Researcher: Arginine is the signature residue of this site on a bacterial pseudouridine synthase, and the binder is a helical miniprotein of 63 residues.

The target sequence is: MALILFNKPYGVLCQFSDERTGPPRPTLAAYIDRPGFYPAGRLDLDSEGLLLLTDDGRLQARIADPRFKMPKTYLVQVEGDPDEAALAALRHGVRLKDGPTLPAQVERIEAPALWPRDPPVRFRKSVPDRWLRLTIREGRNRQVRRMTAAIGHPTLRLVRWRIGDWTLDGIPQGQWRDA

The starting binder is: QTAEEAIEEIREMIERLIESGNFSFAALEELLDYALEYLGLSEDAVDELEDYAYEKAEERGLI

Predicted complex (target, then binder):
Amino acid sequence: MALILFNKPYGVLCQFSDERTGPPRPTLAAYIDRPGFYPAGRLDLDSEGLLLLTDDGRLQARIADPRFKMPKTYLVQVEGDPDEAALAALRHGVRLKDGPTLPAQVERIEAPALWPRDPPVRFRKSVPDRWLRLTIREGRNRQVRRMTAAIGHPTLRLVRWRIGDWTLDGIPQGQWRDA
Amino acid sequence: QTAEEAIEEIREMIERLIESGNFSFAALEELLDYALEYLGLSEDAVDELEDYAYEKAEERGLI
């Protein structure tokens, strides 16, 4: 049983092949040469950060299965300046089209020391931005983005920092290590 | 309704947001969620719609 931690760059498809016709997109194959390993869970094309990969189906099931409610912590750059009511709404749960979200942990943080995003983050002119640390125990499609948009503070940059007890600490962007 | 018709519907909604001065990243996320969850478009199609919106917003100097 083996597990690797990968720091996924922005714009890299979370799979080993690109099934789409059209301009090719970078895949995990450009970064990871470990036969028999496959993603445990997924990360959106336009998200960065922690992706776990394993050669063990039981470990994959534990990590990826939403019934195990593995905690995931994100560093989230949001548009605007969320007040305490906005943060409370995230903590209590927000209504999404597929149902309300579970309670979450949220705190304001100082801008983290992260690698630069390539391409650079897109901003609306003259609108402030702030950083949040957000921990959720579910993984609906685009969930963090939908949650922050619902409170009026849409996501500008999203980095998954932690899954369970595993973090990105010590892992440069585009690199991986054994757990 | 075909996937192509659904994609065109979302493109028109993006254009209306931009032309009306109502473009925001929150409004865009709502449209993409609608495309994915209610219209059943693929993640690839939703990614292409997002790129379309960015391109049009950049052309207008909004981002």

Modeller: Every structure and outcome here comes from computation, with no measured affinity behind it.

Researcher: The baseline is always the best design so far. What does E29Y do in the binder's second helix?

Modeller: It ranks lower. Binder Glu29 forms a salt bridge with target Arg142 and rests against Arg145, Arg146 and Ala149. The mutant cannot be placed reliably, but losing an acid among these arginines is a plausible cost.

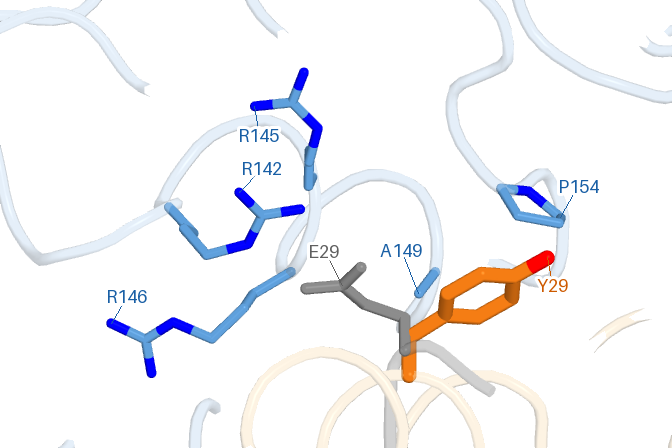
E29Y is shown near target Arg142, Arg145 and Arg146, with the old side chain gray, the new one orange and target residues blue. Throughout, dashed lines are the polar contacts of just the one model drawn; the text follows the consensus of the predictions, so the two can differ.

Researcher: And Y54E, in the third helix?

Modeller: Predicted binding is much weaker. Binder Tyr54 lies against target Arg122, and the mutant's pose is uncertain. A ring can offer arginine a broad surface, which an opposite charge apparently does not replace here.

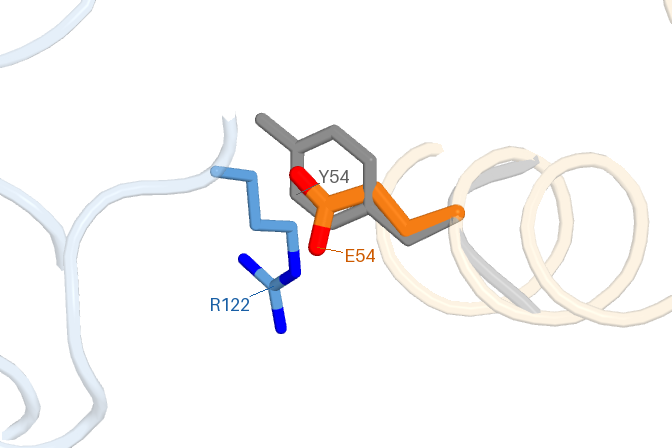
Y54E is overlaid on the baseline pose beside target Arg122.

Researcher: What about F25H with Y38D, both in the second helix?

Modeller: The pair is computed to be highly unfavorable. Binder Phe25 nestles among target Arg122, Phe123, Arg124, Pro154 and Leu156, whereas binder Tyr38 has no consistent contact. Lost packing is a possible cause, but with two changes and no dependable pose, neither can be singled out.

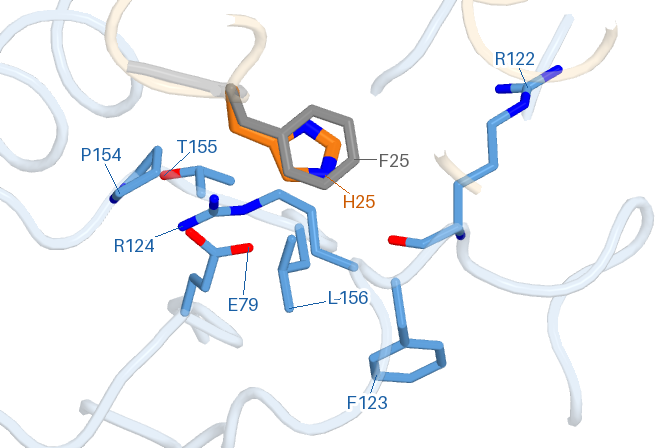
F25H is overlaid on the baseline pose among target Arg122, Phe123, Pro154 and Leu156.

Researcher: How do E48D and D51Q fare together in the third helix?

Modeller: They rank far higher, and both enter the baseline. Binder Asp48 keeps the salt bridge that glutamate makes with target Arg20. Binder Gln51 grazes target Tyr10 and Arg122, where aspartate has no lasting contact. These small differences do not explain so large a gain or show which change matters.

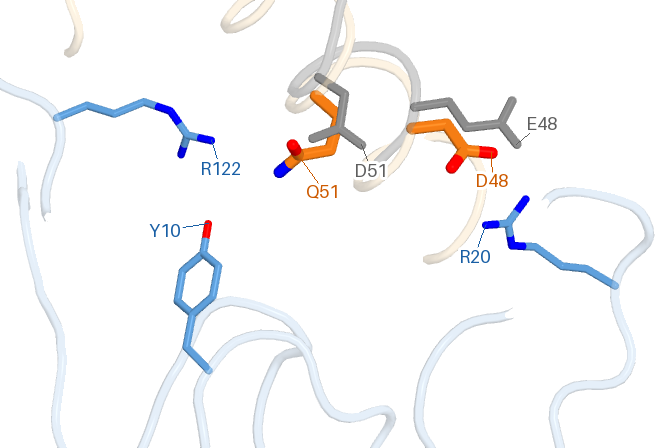
E48D and D51Q appear with target Tyr10, Arg20 and Arg122.

Researcher: What happens with D47F, next door?

Modeller: It is predicted to stabilize the complex and is carried forward. Binder Asp47 touches target Leu45 but sits near the like charge of Asp46. Phenylalanine spreads across target Tyr10, Gly11, Arg25, Leu45 and Asp46, probably trading repulsion for packing. Elsewhere, binder Glu37 and Glu43 gain hydrogen bonds to target Asn141 and the Leu45 backbone, respectively, while binder Glu50 loses its salt bridge to target Arg142.

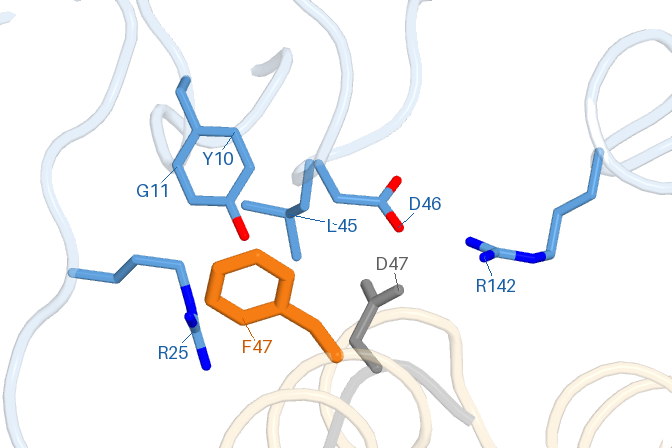
D47F is shown with target Tyr10, Gly11, Arg25, Leu45 and Asp46.

Researcher: Suppose F25P is combined with E50L.

Modeller: That mutant ranks far lower and has no trustworthy pose. It removes the binder's Phe25 ring along with Glu50, which lies against target Asp46 from the third helix. Proline could cost packing and alter the backbone, though the two changes cannot be separated.

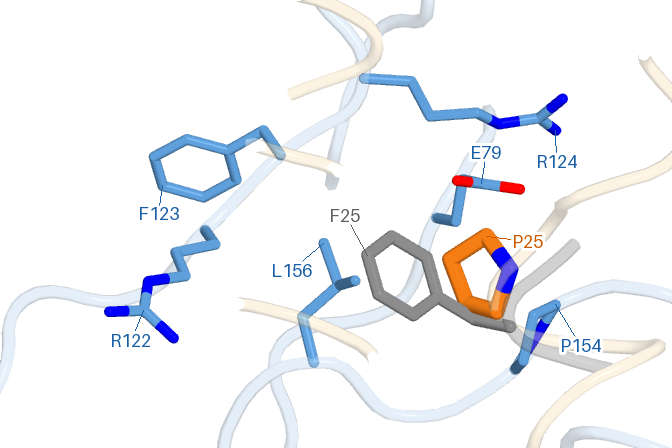
F25P is shown among target Arg122, Phe123, Pro154 and Leu156.

Researcher: What about E37P, in the second helix?

Modeller: It is predicted to destabilize the complex greatly. Binder Glu37 loses its hydrogen bond to target Asn141, and neighboring binder Leu36 leaves target Arg142. Proline lacks a backbone amide hydrogen, so it may also disturb the helix.

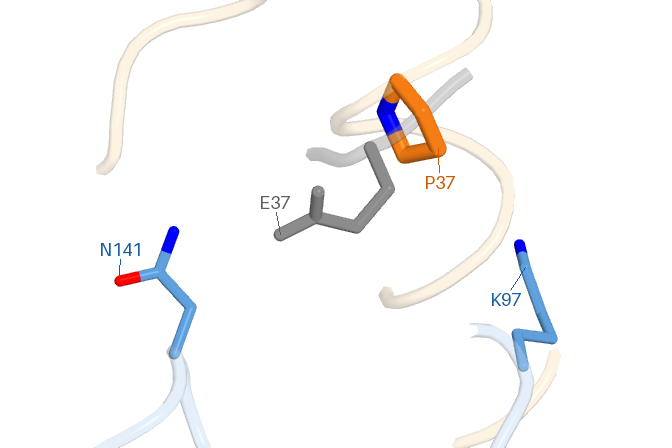
E37P appears beside target Lys97 and Asn141.

Researcher: What does F25H do alone?

Modeller: Predicted binding is weaker. Histidine keeps target Pro154 and Leu156 and hydrogen bonds to the Arg122 backbone, but gives up phenylalanine's packing against Arg122, Phe123 and Arg124. The new bond seems insufficient to repay the lost nonpolar contact.

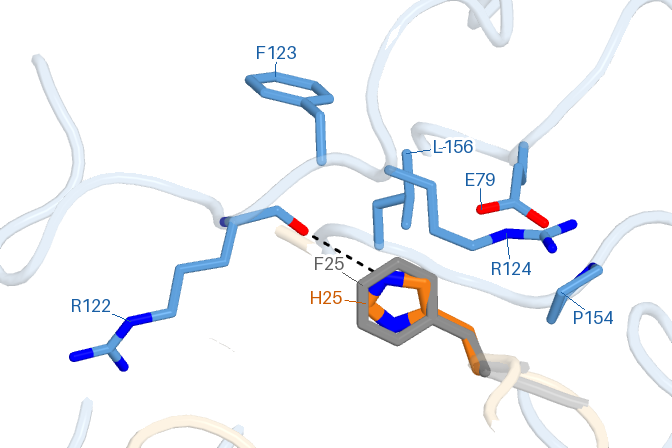
F25H is drawn with target Arg122, Phe123, Arg124, Pro154 and Leu156.

Researcher: And the same swap in the third helix, F47H?

Modeller: It ranks far lower. Of the target patch under binder Phe47, histidine retains only Leu45, and the hydrogen bonds from binder Glu37 and Glu43 disappear. A smaller, more polar ring seems to cover this surface poorly.

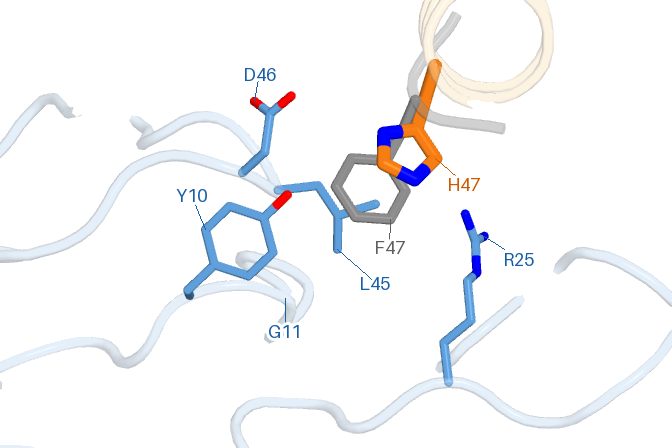
F47H is shown against target Tyr10, Gly11, Arg25, Leu45 and Asp46.

Researcher: How does E50D compare with the baseline?

Modeller: It is computed to be very unfavorable. The shorter acid stays near the negative charge of target Asp46 but no longer packs against it, perhaps leaving repulsion without compensation. Binder Glu58 also loses its salt bridge to target Arg122.

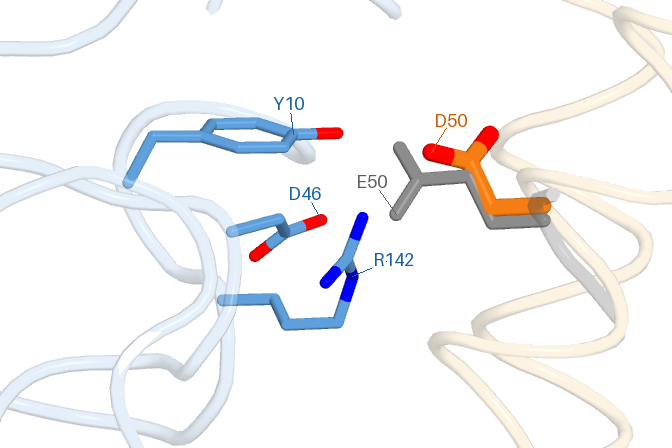
E50D appears with target Tyr10, Asp46 and Arg142.

Researcher: What about F25Y plus D33E, in the second helix?

Modeller: Together they are predicted to diminish binding sharply. Binder Tyr25 hydrogen bonds to the backbone of target Arg122 but loses packing on Arg122 and Phe123. Binder Glu33 keeps aspartate's salt bridge to target Arg146 and reaches the Lys97 backbone, while approaching the like charge of Asp98. Either change could contribute.

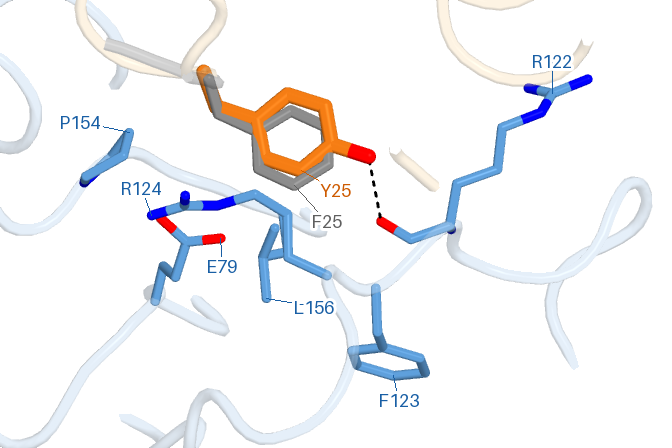
F25Y is shown among target Arg122, Phe123, Arg124 and Leu156.

Researcher: What does reversing a charge with E29R do?

Modeller: The mutant ranks far lower, and its placement is unresolved. It replaces the acid paired with target Arg142 by a positive side chain, which the surrounding arginines would probably repel.

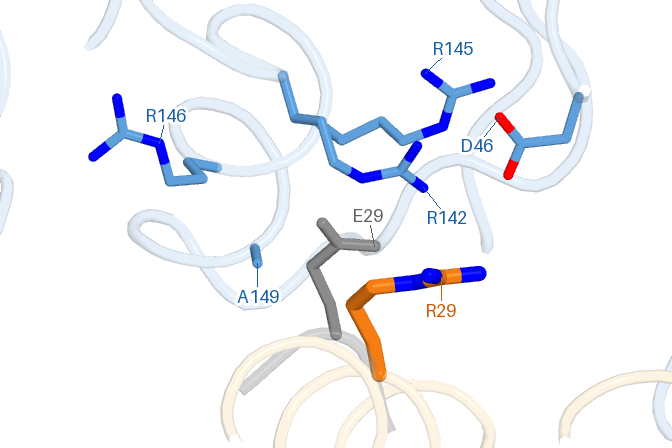
E29R is drawn near target Arg142, Arg145 and Arg146.

Researcher: And L36P together with F47M?

Modeller: Predicted binding is far weaker, with no reliable pose. In the baseline, binder Leu36 rests on target Asn141 and Arg142. Proline may distort the second helix, and methionine lacks the flat face of binder Phe47, but their shares are unknown.

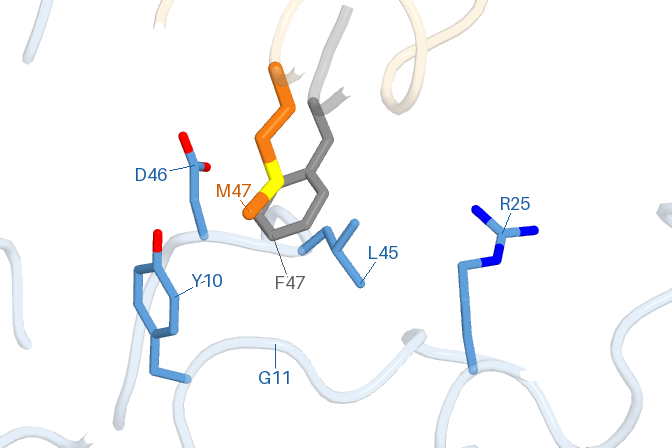
F47M appears with target Tyr10, Gly11, Leu45 and Asp46.

Researcher: How does D44E fare, in the third helix?

Modeller: It is predicted to boost binding and joins the baseline. Binder Asp44 forms salt bridges with target Arg20 and Arg25. Glutamate keeps the Arg20 bridge and lies against target Leu13, Arg20 and Arg25, so its extra reach may improve packing. Meanwhile, binder Phe47 loses contact with target Arg25, and binder Asp48 loses its bridge to target Arg20.

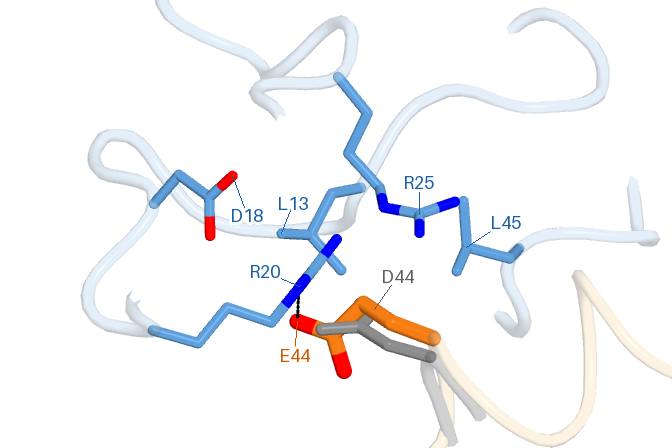
D44E is shown with target Leu13, Asp18, Arg20 and Arg25.

Researcher: What about D33E by itself?

Modeller: It ranks about level, so the baseline keeps Asp33. Either acid touches target Arg146 and forms a salt bridge with it. This suggests that F25Y drives the earlier pair's loss, although the baseline and the contacts of binder Glu33 differ there.

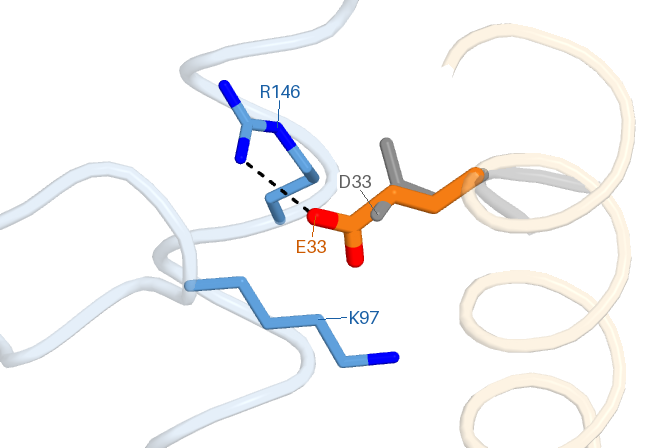
D33E appears beside target Lys97 and Arg146.

Researcher: What happens with F47V?

Modeller: It is computed to be strongly unfavorable. Valine touches only target Asp46, giving up Tyr10, Gly11 and Leu45, and binder Phe25 and Glu50 lose some packing too. The short, branched side chain probably cannot span the patch.

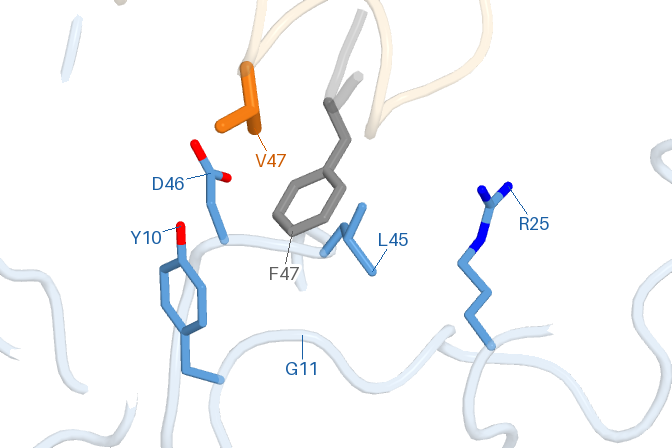
F47V is drawn against target Tyr10, Gly11, Leu45 and Asp46.

Researcher: And E29D combined with E58K?

Modeller: They are predicted to destabilize the complex severely. Binder Asp29 loses the bridge to target Arg142 and only brushes the nearby surface. In the third helix, binder Lys58 puts a like charge beside target Arg122 in place of a salt bridge. Both losses may matter, but neither is isolated.

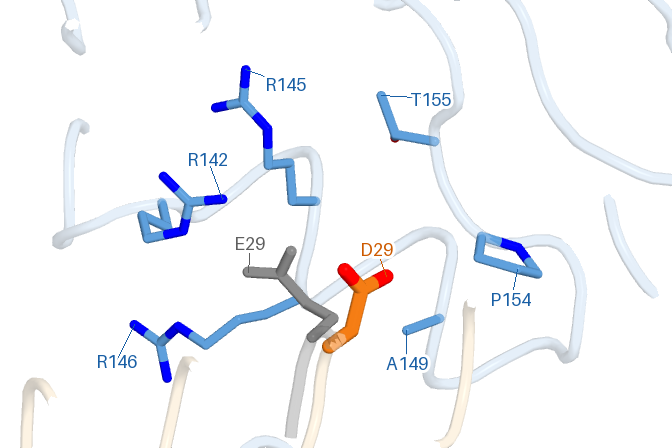
E29D is shown near target Arg142, Arg145, Ala149 and Pro154.

Researcher: Which design ranks highest overall?

Modeller: The one carrying D44E, D47F, E48D and D51Q. It ranks far higher than the start, and its interface is predicted with confidence. In it, binder Asp48 pairs with target Arg25, and binder Gln51 hydrogen bonds to target Tyr10.

Its sequence is: QTAEEAIEEIREMIERLIESGNFSFAALEELLDYALEYLGLSEEAVFDLEQYAYEKAEERGLI

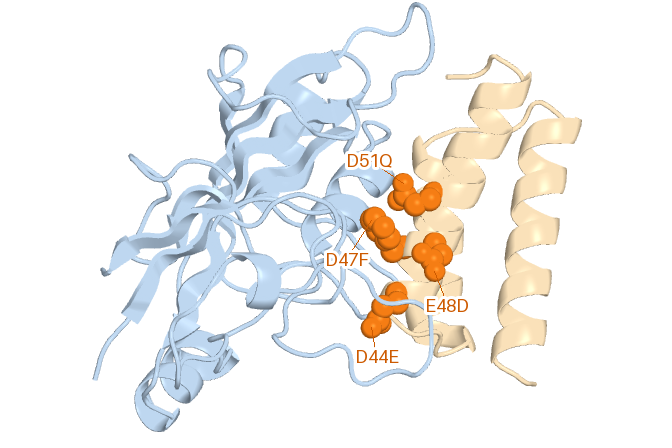
The whole complex has the target in pale blue and the binder in pale orange, with side chains that differ from the start as orange spheres.

Researcher: So what does this target want from a binder?

Modeller: The predictions favor aromatic packing surrounded by acids that reach the target's arginines. On the binder, that means phenylalanine at 25 for the patch around target Phe123 and Pro154, phenylalanine at 47 over target Tyr10 and Leu45, and tyrosine at 54 against target Arg122.

They also favor glutamate at binder positions 29, 37, 44 and 50, facing target Arg142, Asn141, Arg20 and Asp46, respectively. Either acid serves at 33. Binder Asp48 and Gln51 are supported only as a pair, and the case for keeping Glu58 rests on its salt bridge and a double mutant.

The predictions argue against proline in the second helix, smaller or more polar replacements for the binder's interface rings, shorter acids at 44 and 50, and positive charges facing the target's arginines.